Substitutions in a minibinder against a PRC-barrel domain-containing protein

The target is a PRC-barrel domain-containing protein from a Candidatus Lokiarchaeota archaeon.

Target sequence: MPKKKRPMHEAEFFESKFPGKLVGKEVLDKNSRRLGLVKSIRLEYFPWKVSLIVKGINIEIPVELSEIENIGTVVQLKTKITAMPEVKVHDLIRLREEIKEELHDTIFNPIF

Starting minibinder: MSLEKLRKELEEIKEKVKKAKTRKERKKLVKELDEHRRKLNEFVEKNPGVDLKEAIELAIFNARVYLHALYKDANEEDFQ

Structure prediction before any mutation:
């Protein structure tokens, strides 16, 4: 939750304006390493940028739509991402719970 | 260049995405969407008096079409 020094011209959407069921999808880099799960979609205003926020182990990164090769059961990236440790299958349960908690907190404790 | 022209271009790309049958077609359309986004950013940068609400709506529209084009199997109900 990056509230510090962020202007109000940024928006984060979870499902309502965008097609598909993106939140919770696994994200793989070019080498099929599991980076994490999609947490949210972030819009930045001009220069316009749209990113998927990928939640991994103790790290979150934005992935711009142009970095995505395709979306199916998983989000497949075009590039290798070395900044994130690979997420093991047993870690996915924790990441899903963390995403659920953040979504719940956002609904009941909106950031202004 | 104008926001109306950019909107018309995006509507045309949207129709192509709806009809695309192959990954190759969708990849080509993704490149067109990348170029459209670049044009929109350039237009807003060069035109400080632009209607920002309209520009944001168009940017969201681009992102929706972009996500549709990225889907591997195009039978998603949310595109209907």
């Amino acid at each position: 939750m990056p509230k510090k020094k962020r202007p109000m011209h940024e928006a984060e959407f979870f499902e309502s304006k965008f097609p598909g069921k993106l939140v919770g999808k696994e994200v793989l880099d070019k080498n099929s390493r599991r980076l994490g799960l999609v947490k949210s979609i972030r819009l930045e205003y001009f220069p316009w940028k749209v990113s998927l926020i990928v939640k991994g182990i103790n790290i979150e990164i934005p992935v711009e739509l142009s970095e995505i090769e395709n979306i199916g059961t998983v989000v497949q990236l075009k590039t290798k991402i070395t900044a994130m440790p690979e997420v093991k299958v047993h870690d996915l349960i924790r990441l899903r719970e963390e995403i659920k908690e953040e979504l719940h907190d956002t609904i009941f404790n909106p950031i202004f | 260049m104008s926001l109306e022209k950019l909107r018309k271009e995006l509507e045309e790309i949207k129709e192509k995405v709806k009809k695309a049958k192959t990954r190759k077609e969708r990849k080509k359309l993704v490149k067109e969407l990348d170029e459209h986004r670049r044009k929109l950013n350039e237009f807003v940068e060069k035109n400080p008096g632009v209607d920002l609400k309209e520009a944001i709506e168009l940017a969201i529209f681009n992102a929706r079409v972009y996500l549709h084009a990225l889907y591997k199997d195009a039978n998603e109900e949310d595109f209907q």

All structures and changes in binding described here were computed, not measured.

1. I56F left predicted affinity about the same. In the binder's third helix, I56 had rested against target Y45, and the larger phenylalanine also reached target F13, L43 and F112. An aromatic ring is a reasonable partner for these hydrophobic residues, but the wider contact brought no clear benefit. The starting sequence remained the working design.

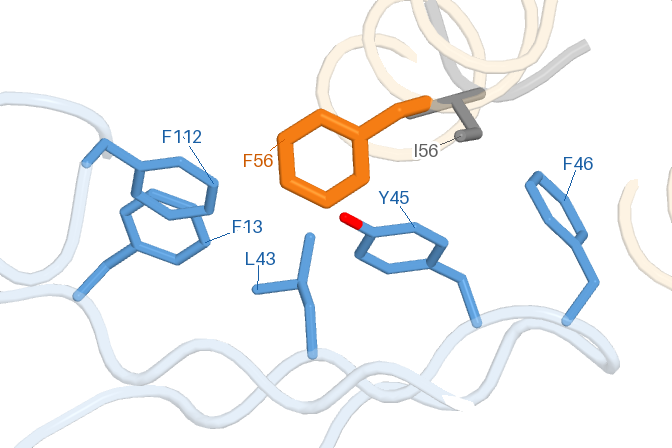
I56F near target F13, L43, Y45 and F112, with the old side chain in gray, the new one in orange and target residues in blue. Each close-up shows one of several predicted models, with close polar atoms joined by dashes; the text follows the consensus of the predictions, so the two can differ.

2. R37F + A59V + K72D was predicted to strengthen binding. In helix 2, F37 lay against target W48 as the arginine had, now offering an uncharged ring to the tryptophan. In helix 3, V59 gave up alanine's backbone hydrogen bond to W48 but packed against both W48 and target L43. In the loop after that helix, D72 kept the backbone pairing with target I71 and added a hydrogen bond to target N70. The pose also shifted, bringing binder L52 and I56 onto W48 and taking binder L40 and A55 off target F46. Better burial of W48 and the new polar contact are both plausible causes, though no substitution was tested alone. All three were carried forward as the working design.

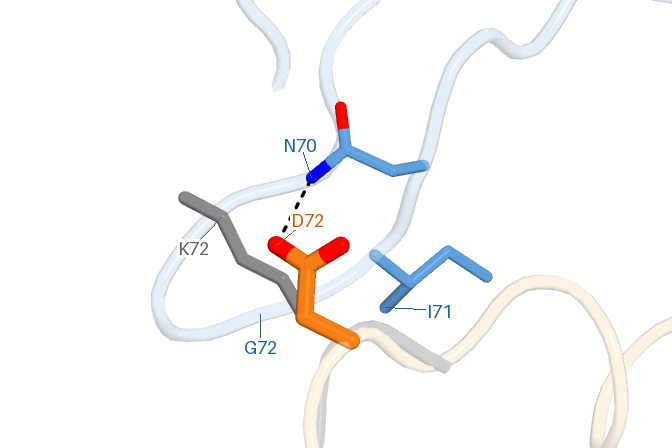
K72D beside target N70, I71 and G72.

3. I56F, tried on this new background, again made no real difference to predicted affinity. I56 now touched target Y45, W48 and F112, and phenylalanine exchanged Y45 for L43, while binder L52 lost touch with W48. The site seemed to accept either hydrophobic side chain, and isoleucine stayed.

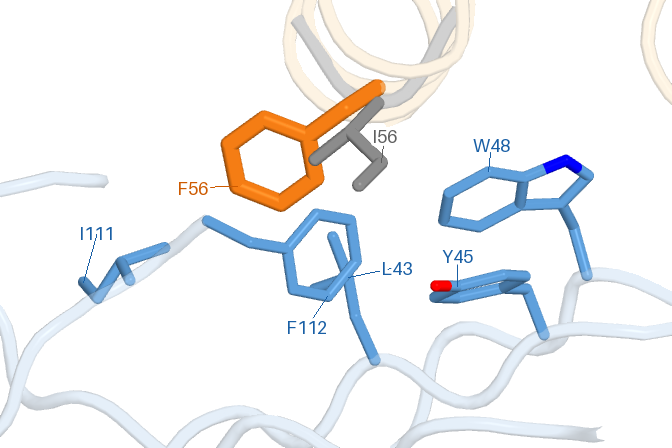
I56F among target L43, Y45, W48 and F112.

4. With N41W + I60N + L70Q, predicted affinity was much lower. W41, in helix 2, spread over target F46, P47 and W48 but lost asparagine's hydrogen bond to the W48 backbone. In helix 3, N60 left target F18 and F112 for F13 and L43 and hydrogen-bonded to Y45. Q70 kept leucine's contacts with target I68 and I71. Burying polar amides against hydrophobic surface carries a desolvation cost, which may explain the drop, as may the missing bond at 41. The set was discarded.

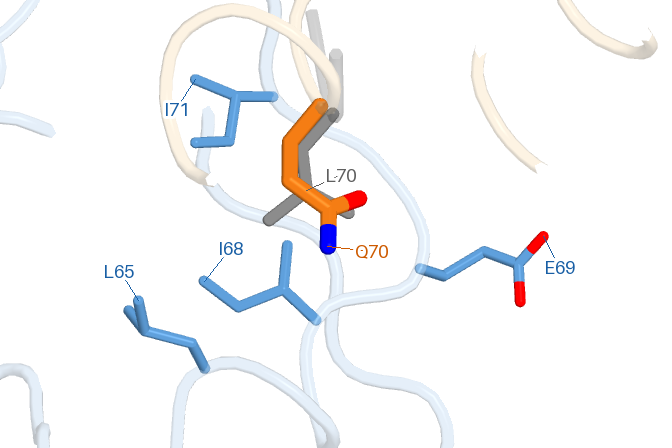
L70Q with target L65, I68, E69 and I71.

5. Y71E had little effect on the modelled interaction. In the loop after helix 3, Y71 had hydrogen-bonded to the backbone of target G20 and leaned on target G20, K25 and I71. Glutamate only grazed target P19, G20 and I71. The tyrosine's contacts evidently mattered less than their appearance suggested, but with nothing gained, the working design kept Y71.

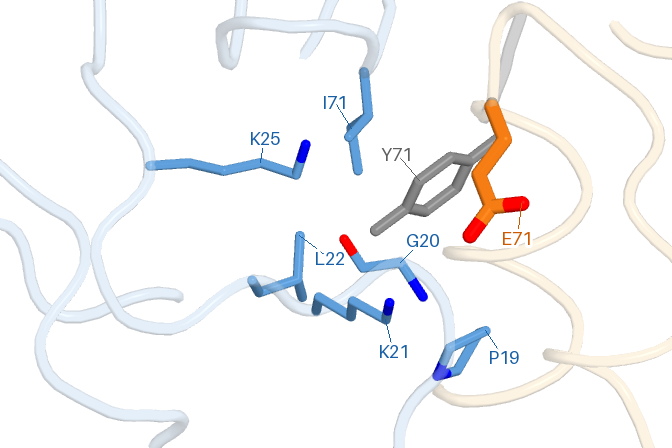
Y71E near target P19, G20, K25 and I71.

6. Predicted affinity also held steady with Y71Q. Glutamine donated a hydrogen bond to the backbone of target P19 in place of G20 and stayed against target I71. This supported the idea that the position did not need a ring. The substitution was not adopted.

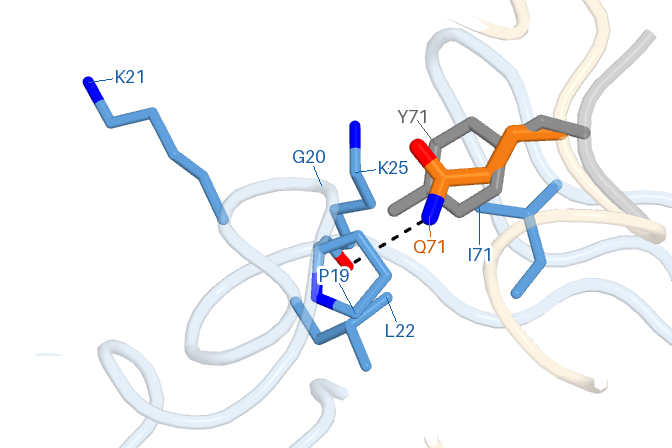
Y71Q near target P19, G20, K25 and I71.

7. L70Y made the modelled interaction much weaker. Tyrosine kept leucine's contacts with target I68 and I71, including the backbone hydrogen bond, so the local contacts did not explain the loss. Farther away, binder N41 lost its hydrogen bond to target W48 and binder L52 came off that residue. One inference is that this spot at the end of helix 3 needs a compact hydrophobic side chain, which would also fit the result with L70Q in variant 4. Leucine was retained.

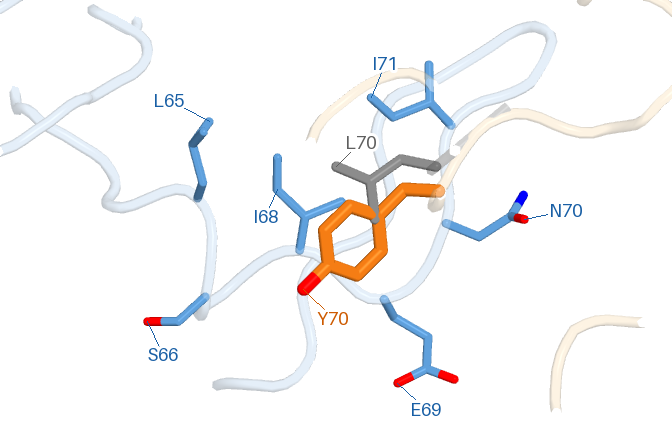
L70Y with target L65, I68, N70 and I71.

8. Predicted affinity decreased sharply with V59W + R64I + F79M. The binder could no longer be placed reliably on the target, so the new contacts were unknown. Previously, V59 had sat against target L43 and W48, R64 in the same helix had hydrogen-bonded to the backbone of target K17 and lain along F18 and P19, and F79 in the tail had covered target P19 and G20. Tryptophan may have been too large for the valine's place, and isoleucine cannot make arginine's side-chain hydrogen bond, but the causes could not be separated. None was kept.

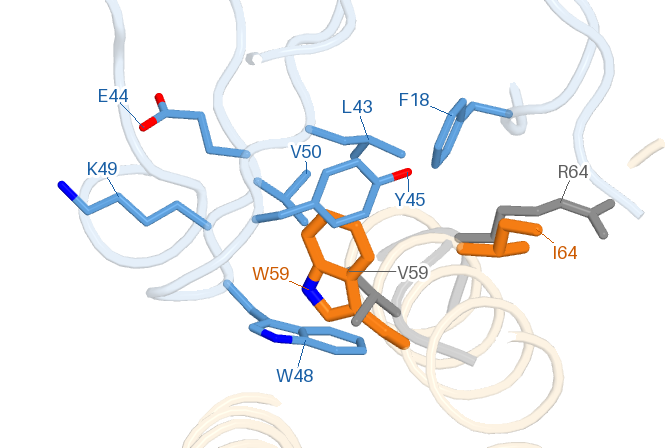
V59W and R64I with target F18, L43, Y45, W48 and V50.

9. N41H + L67F + Y71L was predicted to weaken binding greatly. H41 touched target P47 and W48 without asparagine's hydrogen bond. L67, in helix 3, had packed against target F18 and L22, whereas F67 left F18 and contacted the target's L22, I41, L52, L65 and F112. L71 kept only the contact with target I71. Since position 71 had tolerated other changes, the lost bond at 41 or a poorly fitting ring at 67 seemed likelier causes. The working design stood.

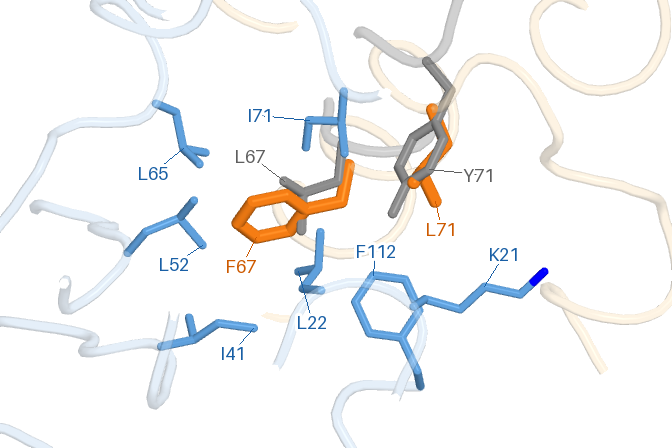
L67F and Y71L among target L22, I41, L52, L65, I71 and F112.

10. F79Y gave about the same predicted affinity. The tail residue still lay on target P19, though no longer on G20. Either aromatic ring can stack against proline, and the added hydroxyl found no hydrogen-bond partner on the target. Phenylalanine stayed.

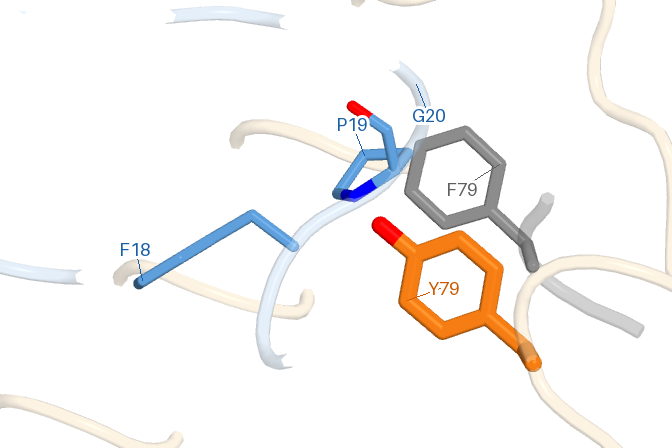
F79Y beside target F18, P19 and G20.

11. The modelled interaction was essentially unchanged by V44Y + L52Y + D78N. In helix 2, Y44 contacted target W48 where valine had contacted F46. In helix 3, Y52 kept target F46 but lost W48. N78, in the tail, only brushed target P19 and G20, much as aspartate had. The tyrosines appeared to redistribute packing over the same aromatic residues without improving it, and the set was not taken up.

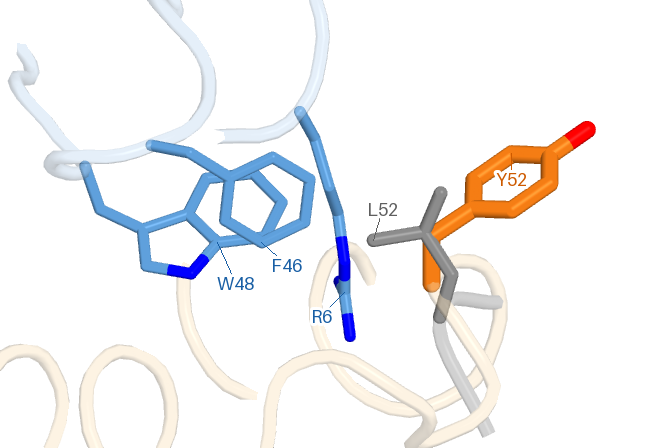
L52Y near target R6, F46 and W48.

12. D78F produced no clear change in predicted affinity. Aspartate had hardly reached target P19, G20 and K21, while phenylalanine settled onto P19 and G20. Contact made by a possibly mobile tail may be worth little, and D78 was retained.

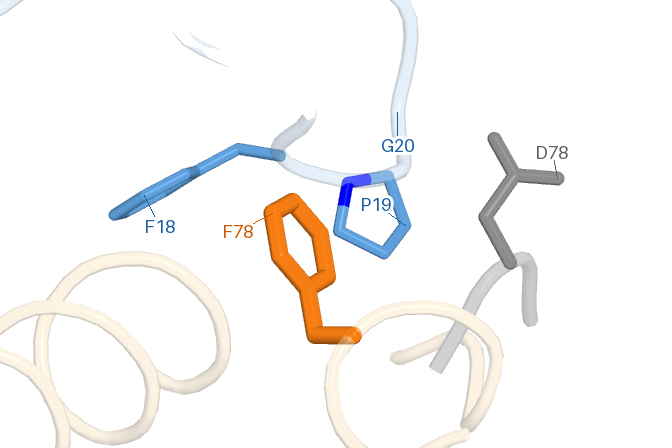
D78F near target F18, P19 and G20, with the old binder overlaid on the new pose.

13. Predicted affinity was lower with N41D + A63G + E76S. D41 still hydrogen-bonded to the backbone of target W48, but put a charge beside a hydrophobic patch. In helix 3, A63 had fitted against target F18 and V50, whereas glycine made only faint contact with target F18 and L65. Loop position 76 had no lasting target contact in either form. Binder F37 and L52 also came off W48. Glycine removes a packing methyl group and tends to destabilize helices, making it a plausible contributor alongside D41. All three were dropped.

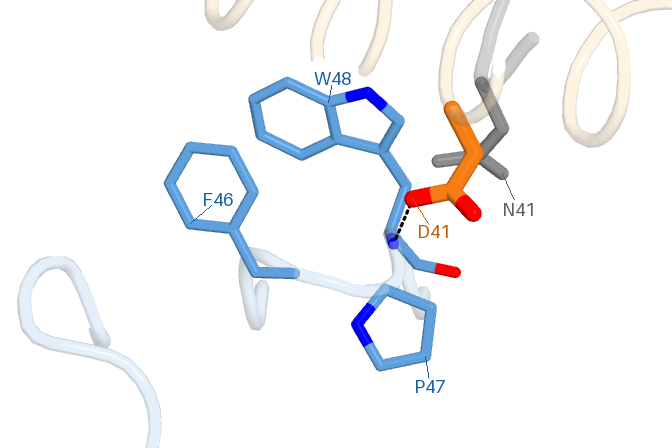
N41D beside target F46, P47 and W48.

14. K27R + V44Y + D78Y neither raised nor lowered predicted affinity appreciably. In helix 2, R27 preserved lysine's salt bridge with target E69 but not its hydrogen bond to that residue's backbone. Y44 touched target W48 as well as F46, and Y78 lay on target G20 and K21. Either positive side chain seemed able to serve E69, and larger rings at 44 and 78 again brought no evident gain. The working design was unchanged.

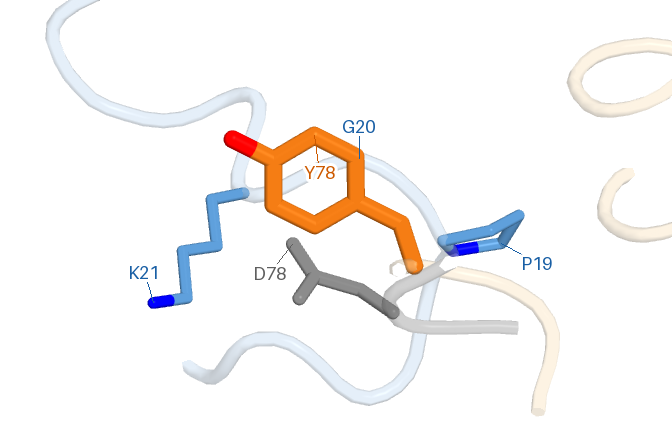
D78Y next to target P19, G20 and K21.

15. The modelled interaction got weaker with F37Y + D78E + F79N. Y37 stayed on target W48, reached K49 and added hydrogen bonds to the backbone along W48, K49 and V50. E78 scarcely touched target P19, and N79 lost the phenylalanine's hold on target P19 and G20. Position 78 had been permissive, so losing the ring at 79 was a reasonable suspect, although burying a hydroxyl at 37 could also have cost more than its bonds repaid. These were not kept.

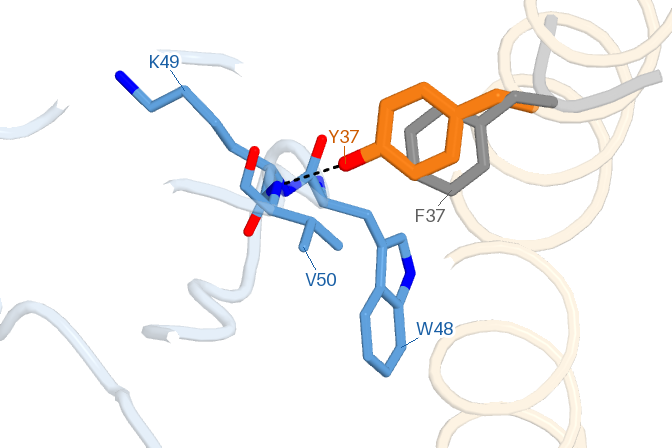
F37Y against target W48, K49 and V50.

16. R23K left predicted binding much as it was. R23, in helix 2, had made only glancing contact with target N70, and lysine had no consistent partner. The swap preserved the charge at the edge of the interface, where little seemed to be at stake. Arginine stayed.

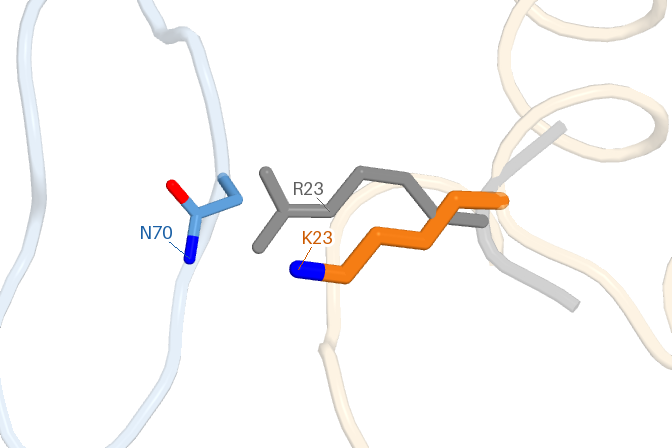
R23K near target N70.

17. With E76N, predicted affinity was again similar. Neither side chain at this loop position made persistent contact with the target, which probably explains why removing the charge mattered little. The working design kept E76.

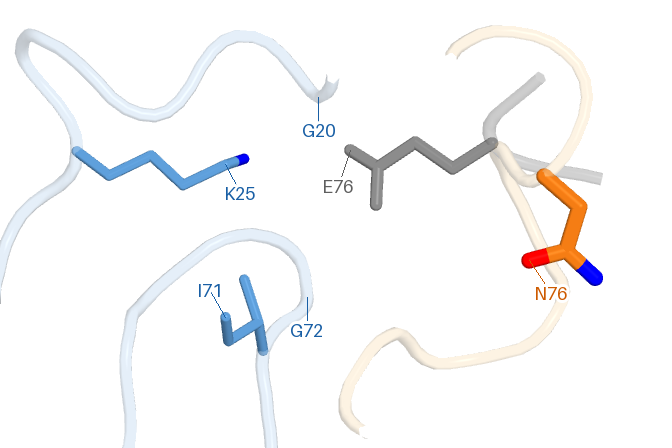
E76N with target G20, K25, I71 and G72.

18. A63L + Y66N + Y71L caused a large decrease in predicted affinity. L63 kept alanine's contacts with target F18 and V50 and also reached L65. Further along helix 3, N66 still touched target L65, with a small polar group in place of a ring. L71 lay against target P19, G20 and I71 without tyrosine's hydrogen bond. Crowding at 63 or poorer cover of L65 could account for the loss. Y71L had now appeared in two weaker variants but never alone, so its share was uncertain. The set was rejected.

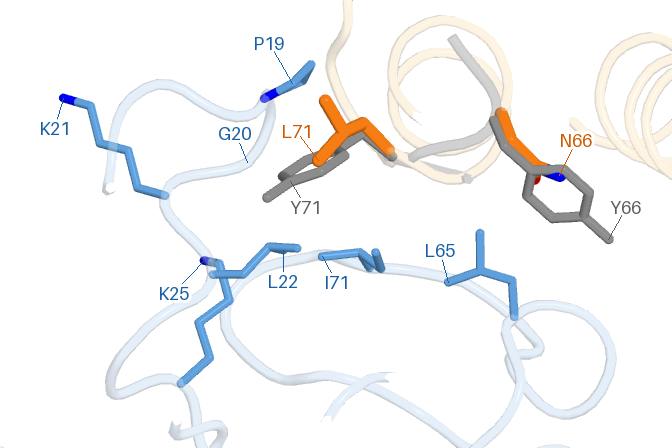
Y71L and Y66N near target P19, G20, K25, L65 and I71.

19. Predicted affinity increased with A55Q. In helix 3, alanine had barely reached target W48. The longer glutamine packed against both target F46 and W48 and hydrogen-bonded to W48, while binder N41 regained target P47 and binder I56 left target Y45. Glutamine probably suited the site because its methylene groups could lie against the rings while its amide found a polar partner. It was carried forward.

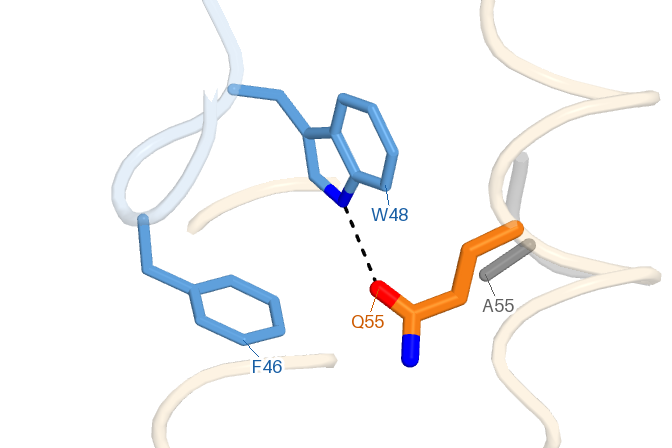
A55Q beside target F46 and W48.

The best design overall carried R37F + A55Q + A59V + K72D. It had a confidently modelled interface and higher predicted affinity than the starting minibinder.

Final sequence: MSLEKLRKELEEIKEKVKKAKTRKERKKLVKELDEHFRKLNEFVEKNPGVDLKEQIELVIFNARVYLHALYDDANEEDFQ

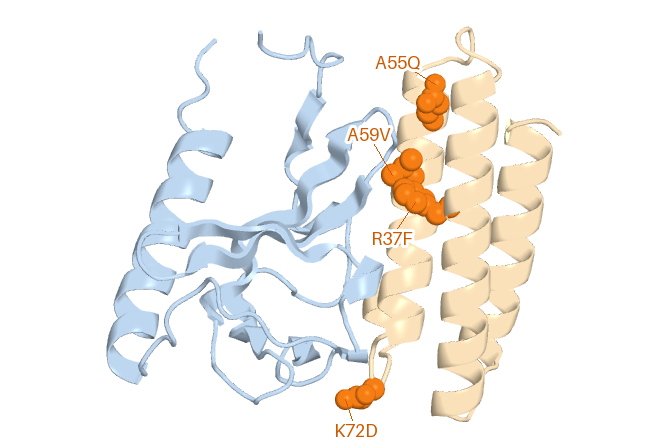
The final complex, with the target in pale blue, the binder in pale orange and side chains that differ from the start as orange spheres.

The predictions favor a binder that surrounds target W48 and its neighbors with a mix of packing and hydrogen bonds: phenylalanine at binder position 37, asparagine at 41, glutamine at 55 and valine at 59, supported by hydrophobic residues at 44, 52 and 56. Of these, only Q55 showed its benefit in isolation.

Along helix 3, they favor keeping I60, A63, Y66, L67 and L70 against the hydrophobic surface formed by target F18, L22, L43, V50, L65, I68 and I71, with R64 reaching the backbone of target K17. The evidence is most direct for leucine over tyrosine at 70, and the rest comes from combined substitutions. At the edges, the favored pattern has a positive residue at 27 for target E69, D72 bonding to target N70 and pairing with the I71 backbone, and an aromatic ring at 79 over target P19.

The predictions argue against bulkier residues at 59, 63, 67 and 70, glycine at 63, polar residues at 60, 66, 70 and 79, and replacing N41. Binder positions 23, 76 and 78 looked permissive, and 71 accepted glutamate or glutamine. Extra contact alone was a poor guide, since larger rings at 56 and 78 touched more of the target without raising predicted affinity.